The surface covered by this binder, on the energy transducer TonB from Carboxylicivirga, was made largely of loops, with strands alongside. It offered exposed aromatic and aliphatic side chains, backbone groups free to form hydrogen bonds, and scattered charges. The binder was a 64-residue minibinder with two helices joined by a loop.

The target sequence, possibly a single domain of the protein: MERLNQYEGNTTLFYGAKPIDDSEPLYFIVEQMPVFPGGEQGLRKYISQSVKYPVEAQKMRAQGRVYISFVVDKNGNLKDIKVARSVDYNLDKEALRVISNMPKWIPGYLNGEPVDVSYTIPINFILQCNADRMLNVDNF

The starting binder sequence: MSKEERLMARILELNRQYYEMMSELNKEYPAESPESVEMFYRKSQEIKEMMVEKIREAVRKSRQ

Here is the predicted structure of the unmutated complex.
């Protein structure tokens, strides 16, 4: 059976399919990556505490990994926040809400200069066997 | 090619390689279990650290 999920090759290439802005290069990996306040642990904590499994998604037993991409600009502000890989409308909406409410980041740097960096965060929604228990997404 | 142009070409190539490795990792570890998600996280951090170091090396070499 070869009707595999076509989207595995179409995960929208969340790490740089692009579109590359012709006016400035867009980076995905640089000398100093953008940093969420409190670093990696701060980011994991923020997501863990912020994400809420939508009730409608629980009822439909929707789960998976939603990818949200955005650009951390030279000033640490987030722009171009979008769903890079969709799973379910309600999960996508919740993931967007969480990312959109993030505080300012420390921008990325390349060769001593702040640069815009494309960043993609996976938000994982996994249901447990017990339907009355919500599993918090905690794996960024 | 100027020194600056060689650095930029190297940086863009490393970004392309990073993209490819992350795309493959995403295929290998779908979000189907907590174990797969944790493995994706760990390996993605390893790839990021490796590529950041390659970027740093390229910048250092460009200053010589």
């Amino acid at each position: 059976m070869e009707r595999l999920n076509q989207y595995e090759g179409n995960t929208t290439l969340f790490y740089g399919a692009k579109p590359i802005d012709d006016s400035e290069p867009l980076y995905f990996i640089v000398e100093q990556m953008p940093v969420f306040p409190g670093g990696e642990q701060g980011l994991r904590k923020y997501i863990s505490q912020s994400v809420k499994y939508p009730v409608e998604a629980q009822k439909m037993r929707a789960q998976g990994r939603v990818y949200i991409s955005f650009v951390v600009d030279k000033n640490g502000n987030l722009k171009d926040i979008k769903v890079a890989r969709s799973v379910d409308y309600n999960l996508d909406k919740e993931a967007l809400r969480v990312i959109s409410n993030m505080p300012k980041w420390i921008p990325g740097y390349l060769n001593g200069e702040p640069v815009d960096v494309s960043y993609t965060i996976p938000i994982n929604f996994i249901l447990q066997c017990n339907a009355d228990r919500m599993l918090n997404v905690d794996n960024f | 090619m100027s020194k600056e142009e060689r650095l930029m070409a190297r940086i863009l190539e490393l970004n392309r390689q990073y993209y490819e490795m992350m795309s493959e990792l995403n295929k290998e570890y779908p979000a189907e279990s907590p174990e797969s998600v944790e493995m994706f996280y760990r390996k993605s951090q390893e790839i990021k650290e490796m590529m950041v170091e390659k970027i740093r090396e390229a910048v250092r070499k460009s200053r010589q």

All structures and changes in binding described here were computed from a model of the interface, and none was measured. A script chose the edits and applied them to the current lead, meaning the best design so far. At the outset, the binder's N15 and R56 made hydrogen bonds to the backbone of the target loop running from Y27 to E31, with residues from both helices gathered around it.

The first design changed Y to L at position 18 and P to G at position 34. The tyrosine, in the first helix, had rested on the target's F28 and I29, while the proline, in the second, had grazed its I126. Next to the current lead, this variant was predicted to bind worse. The leucine kept only I29, and the binder moved, losing contacts with the target's Y27 and Y67. Leucine may have been too small to replace the ring, though the flexible glycine could also have contributed.

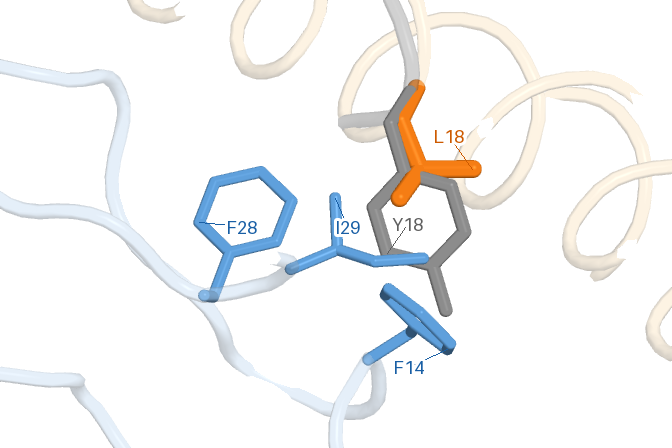
Y to L at position 18 near target F14, F28 and I29, with the old binder overlaid on the new pose (old side chain gray, new one orange, target residues blue). Each close-up shows one of several predicted models, with close polar atoms joined by dashes; the discussion ignores those that don't recur across predictions.

Another design changed L to F at position 12, where the first helix had brushed the target's Y27. With this edit in the binder, predicted affinity held about level, and the lead was unchanged. The phenylalanine also only brushed Y27, so its larger surface apparently went unused.

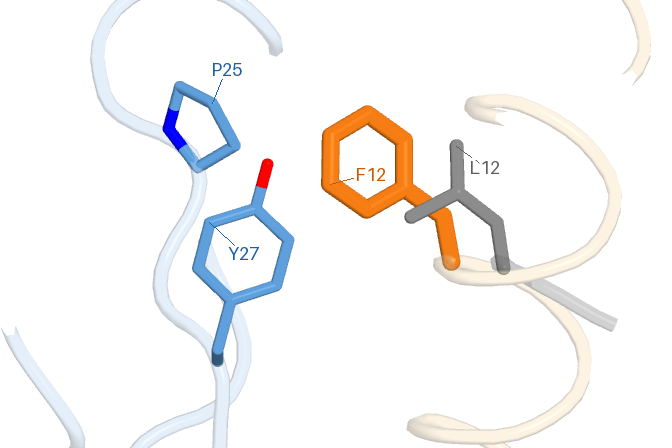
L to F at position 12, with target P25 and Y27.

Next came L to P at position 14, P to V at position 30 and M to R at position 51. The leucine had skimmed the target's I29, the loop proline had skimmed its R65, and the methionine had lain against I29. These edits produced far weaker predicted binding. No reliable placement of the binder emerged. Proline could have disrupted the first helix, and arginine brought charge to a hydrophobic contact, but the effects were not separated.

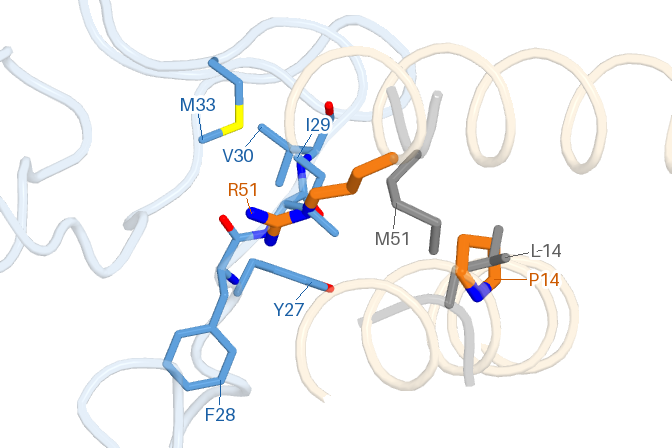
M to R at position 51 and L to P at position 14, overlaid on the earlier pose, with target Y27, F28, I29, V30 and M33.

In the second helix, Y to F at position 41 altered a residue that had touched the target's E40, R44 and F140. Given this edit, the binder was expected to bind much as before. The ring kept only R44, and the binder's Q45 lost its hydrogen bond to E40, suggesting that the lost contacts had contributed little.

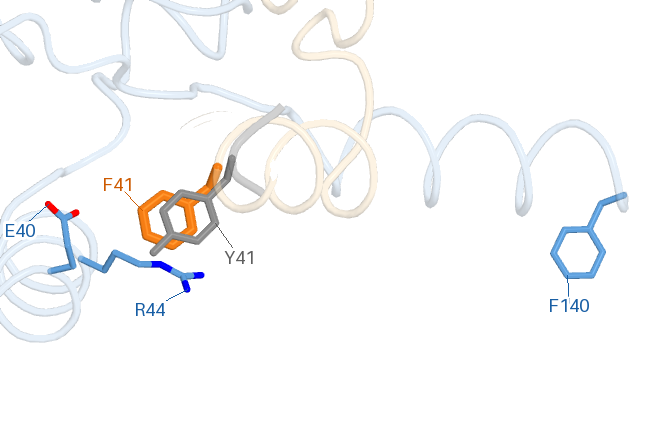
Y to F at position 41, with target E40, R44 and F140.

One design combined N to Q at position 26, A to W at position 31 and V to T at position 37. The asparagine had hydrogen-bonded to the target's Y67, while the alanine and valine had met its R65 and N124, respectively. Beside the current lead, the variant bound about equally well in the model. The binder resettled, and the tryptophan in its loop spread across the target's T11, T12, R65, Y67 and P122. Losses, including the hydrogen bond to Y67, may have offset that gain.

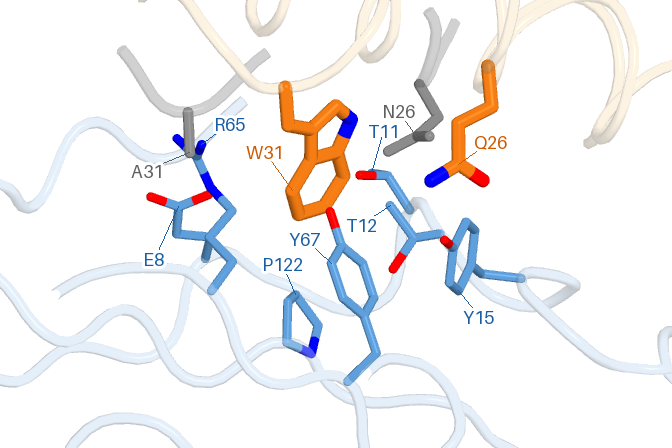
A to W at position 31 and N to Q at position 26, with target T11, T12, Y15, R65, Y67 and P122.

Y to L at position 18 was then paired with M to Y at position 51. Both old residues had touched the target's I29, and the old tyrosine its F28 too. With these edits in place, computed affinity fell. In a shifted complex, the leucine again missed F28, and the new tyrosine scarcely reached I29. Both designs with this leucine had now fared worse, which hinted that the ring at position 18 mattered, although neither isolated it.

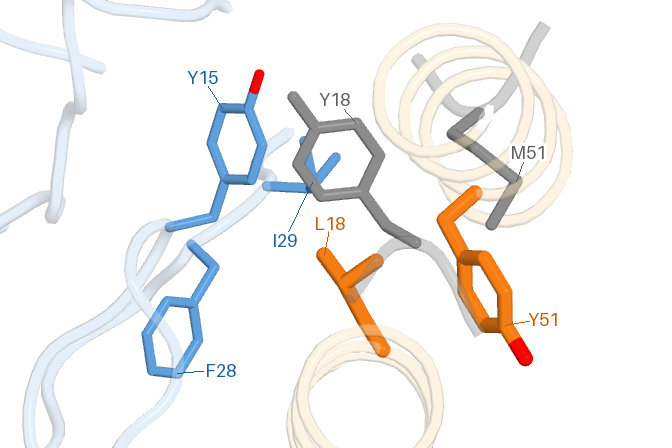
Y to L at position 18 and M to Y at position 51, with target Y15, F28 and I29.

Late in the second helix, V to I at position 59 enlarged a side chain lying against the target's E31 and N111. The result was essentially unaltered predicted binding, so the starting design remained the lead. Isoleucine kept both partners, and its extra carbon seemed merely tolerated.

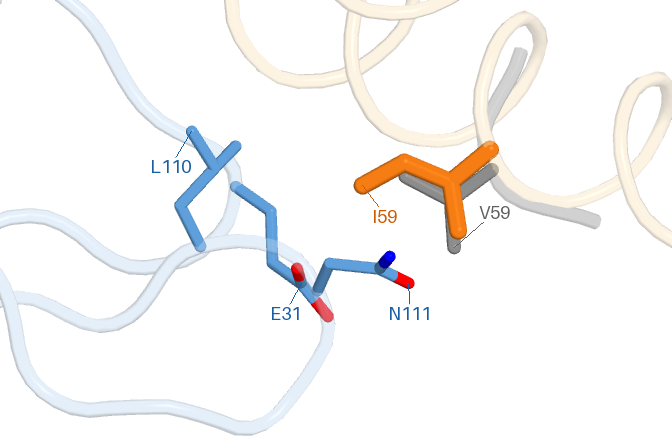
V to I at position 59, with target E31, L110 and N111.

The next design changed Y to K at position 41, replacing the ring that met the target's E40, R44 and F140. Given lysine, the binder was predicted to bind far better, and this became the current lead. The lysine only grazed the target's E8 and N139, but the binder repositioned, bringing its L12 and N15 against the target's Y27 and its Y19 against F28. The lysine's own contacts did not explain the gain. Perhaps a ring here, whether tyrosine or phenylalanine, had held the binder in a less favorable orientation.

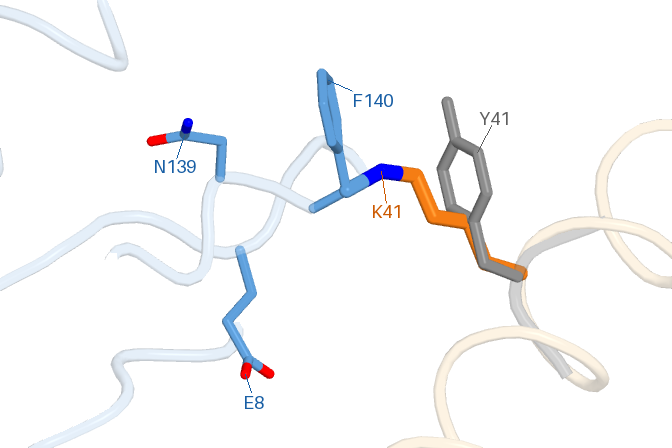
Y to K at position 41, with the old binder overlaid on the new pose near target E8, N139 and F140.

On this lead, I to Y at position 55 replaced a second-helix residue seated on the target's I29 and V30. Next to the current lead, the variant was modelled as binding far worse. It had no dependable bound arrangement, possibly because the ring was too bulky for the space between helix and target loop.

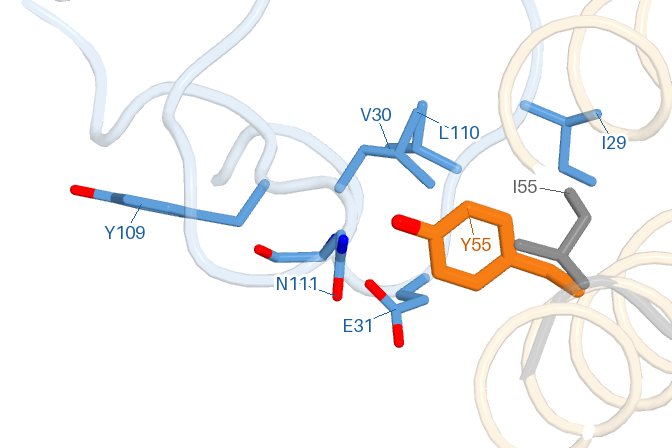
I to Y at position 55, overlaid on the earlier pose, with target I29, V30, E31, Y109, L110 and N111.

The same contact with the target's I29 and V30 was then edited by I to V at position 55. With valine in the binder, predicted affinity held, and the lead kept its isoleucine. Valine retained both partners and added the target's E31 as the binder adjusted, so a smaller branched side chain appeared sufficient.

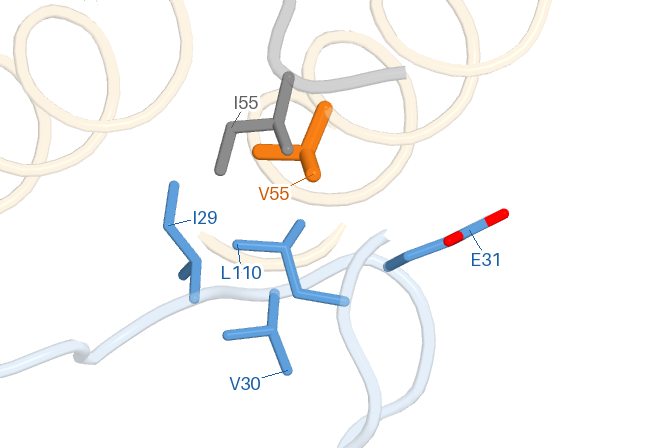
I to V at position 55, with target I29, V30, E31 and L110.

A further design joined I to V at position 55 with Y to M at position 19 and S to Y at position 62. The isoleucine had sat on the target's I29 and V30, the tyrosine had touched its F28 and hydrogen-bonded to its A17 backbone, and the serine had lacked a regular partner. Together the edits produced tighter predicted binding, and all were carried forward. Methionine lay against the target's F14 and F28, valine again added E31, and the new tyrosine reached N111. Since valine alone had been neutral, the gain probably involved one or both of its companions.

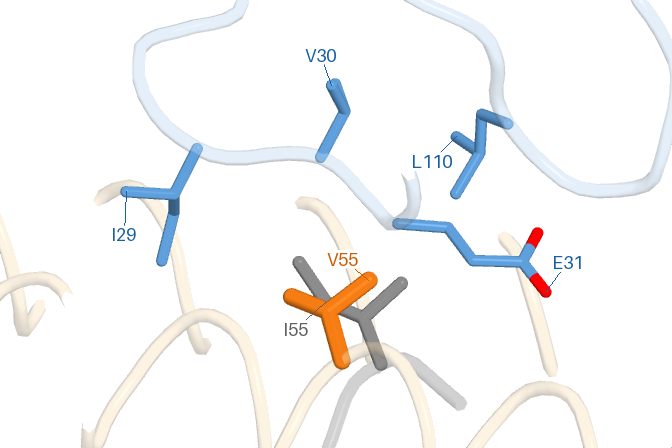
I to V at position 55 in the combined design, with target I29, V30, E31 and L110.

In the binder's loop, A to K at position 31 changed a residue that now rested on the target's R85. Given this edit, the binder was expected to bind worse. Lysine kept R85 and added the target's Y67, but a positive charge beside arginine plausibly cost more than the added contact returned.

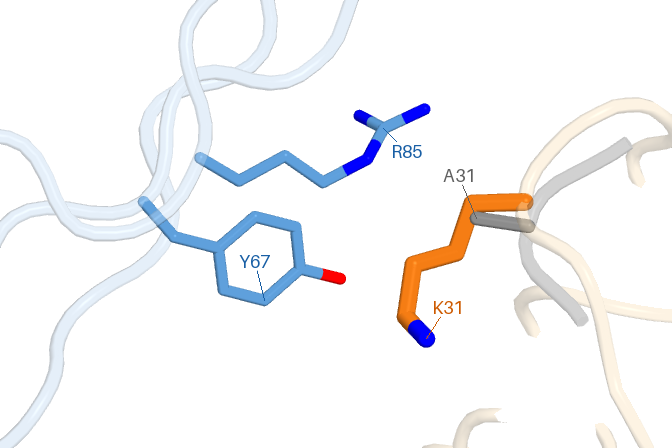
A to K at position 31, with target Y67 and R85.

M to Y at position 22 replaced a first-helix side chain that had leaned on the target's F14. Compared with the current lead, this variant bound worse in the model. The tyrosine made only glancing contact with the target's T120, and the binder was displaced. A rigid ring may have been unable to fit where flexible methionine had.

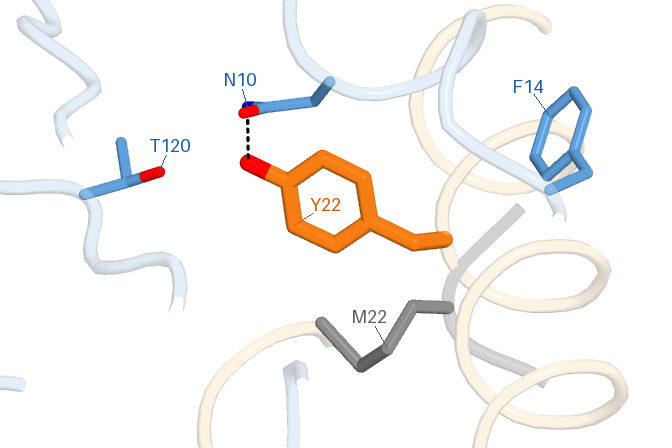
M to Y at position 22, with target N10, F14 and T120.

Early in the second helix, V to S at position 37 altered a contact with the target's R65. When serine went in, predicted affinity rose, and the design became the current lead. Serine hydrogen-bonded to R65 through both side chain and backbone, and the binder's E38 formed a salt bridge with the same arginine. The binder's Y29 backbone also bonded to the target's R85, and its F40 met the target's Y67. A small polar residue probably let R65 approach closely. Threonine had only grazed R65 earlier, but it was bulkier and had come with other edits in a different orientation.

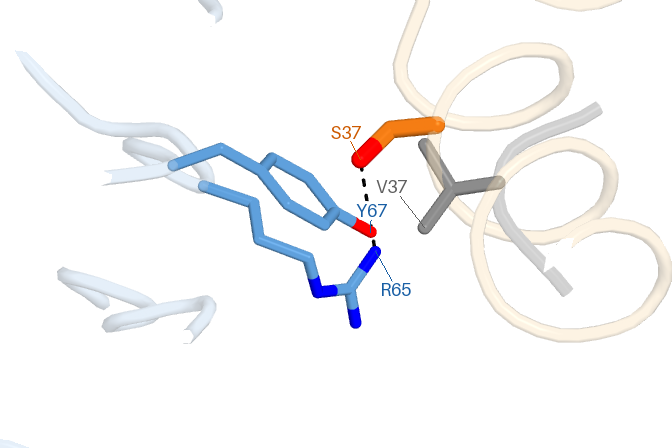
V to S at position 37, with target R65 and Y67.

The following design changed S to L at position 37, E to L at position 38 and K to R at position 48. The serine and glutamate had held the target's R65, while the lysine had lightly touched its I29, M33 and Y119. What resulted was far weaker computed binding. The binder moved, its L37 only skimmed R65 and Y67, and the other new residues found no lasting partner. Removing the polar partners of R65 was the likeliest cause, though no single edit could be blamed.

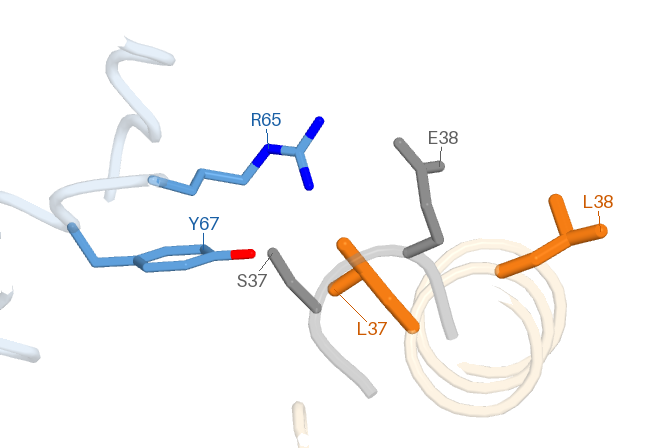
S to L at position 37 and E to L at position 38, with target R65 and Y67.

I to V at position 11 shortened a first-helix residue lying on the target's Y27 and L110. Given valine, the binder was predicted to bind about as well, and the lead stood. Both contacts survived, suggesting that the missing carbon was dispensable.

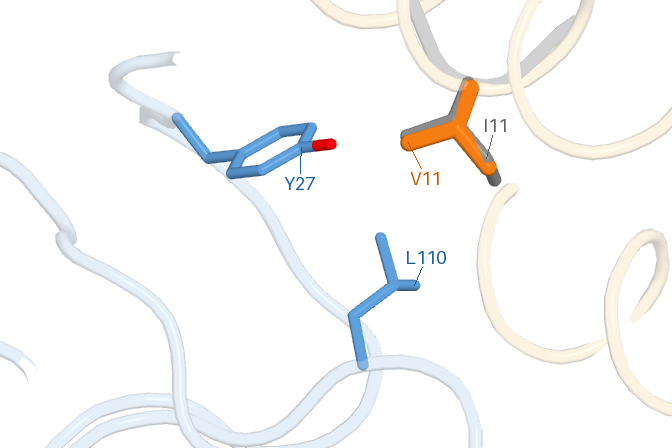
I to V at position 11, with target Y27 and L110.

V to M at position 55 lengthened the side chain facing the target's I29, V30 and E31. Next to the current lead, the variant was predicted to bind far worse. Methionine kept those partners and added the target's L110, while the binder's M19 lost the target's Y15. These contacts hardly explained so large a drop. Taken with tyrosine and isoleucine, the result suggested a site suited to compact side chains branched near the backbone.

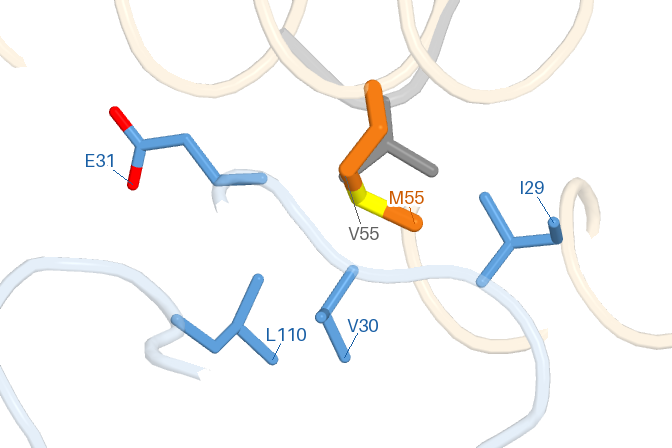
V to M at position 55, with target I29, V30, E31 and L110.

Another design brought together L to Q at position 7, N to E at position 26 and P to Q at position 30. The leucine had brushed the target's N111, the asparagine had hydrogen-bonded to its R85, and the proline had grazed that arginine. With these edits, modelled affinity fell. The binder's Q7 gained a hydrogen bond to N111 and its E26 a salt bridge with R85. However, the binder shifted, losing its backbone bonds to R85 and R65 and its salt bridge with R65. The new polar contacts seemed not to repay those they displaced.

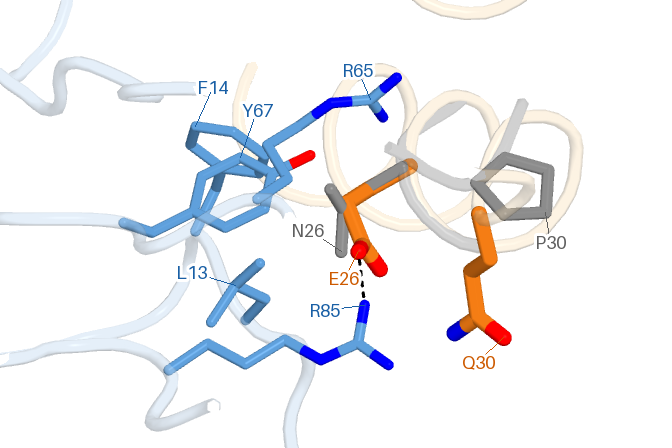
N to E at position 26 and P to Q at position 30, with the old binder overlaid on the new pose near target L13, F14, R65, Y67 and R85.

L to F at position 12 was then combined with M to G at position 51. The leucine had just reached the target's K18 and Y27, and the methionine had rested on its I29. The pair produced tighter predicted binding, and both edits were kept. The binder reseated, with phenylalanine against the target's A17, P25 and Y27 and glycine hardly meeting I29. Phenylalanine alone had been neutral in the starting design, so either the loss of methionine or the intervening edits may have allowed the ring to settle.

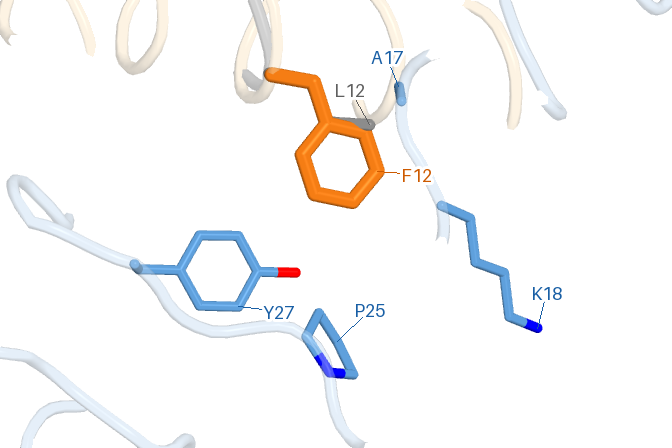
L to F at position 12, with target A17, K18, P25 and Y27.

That design was the best overall, with a confidently modelled interface and far better predicted binding than the start. It carried the new residues F12, M19, S37, K41, G51, V55 and Y62.

The final binder sequence: MSKEERLMARIFELNRQYMEMMSELNKEYPAESPESSEMFKRKSQEIKEMGVEKVREAVRKYRQ

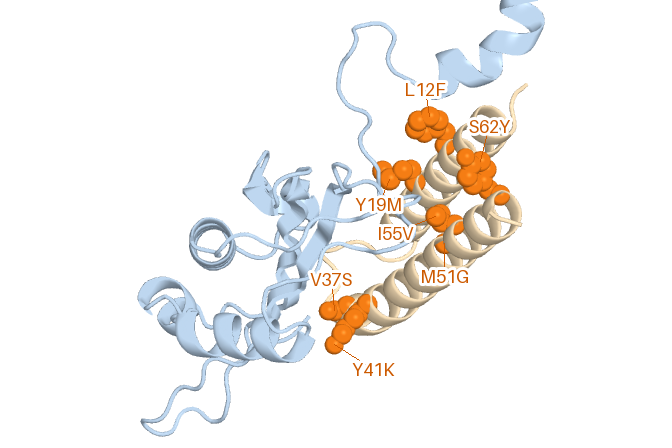
The whole final complex, with the target pale blue, the binder pale orange and the side chains that differed from the start as orange spheres.

The predictions favored a binder that covered the target's Y27 to E31 loop with hydrophobic side chains while hydrogen-bonding to its backbone. From the first helix, M8 and I11 covered the target's Y27 and L110, the ring of F12 joined them at Y27, and Y18 and M19 met the target's F28. From the second, V52, V55 and V59 continued along the loop, and Y62 reached the target's N111. The binder's polar N15 and R56 supplied the bonds to the backbone. Valine and isoleucine served about equally at binder positions 11, 55 and 59.

Around the target's arginines, the predictions favored polar partners: a small hydroxyl side chain at position 37 and an acid at 38 for R65, and the binder's N26 and Y29 backbone for R85, with its F40 against the target's Y67 and R85. Lysine was preferred to a ring at position 41, probably indirectly, since it ended up near the like charge of R65.

The predictions disfavored long or bulky side chains at position 55, tyrosine at 22 and lysine at 31. On the less certain evidence of combined edits, they also argued against losing the ring at 18, putting proline inside the first helix, or giving up the polar contacts with the target's R65.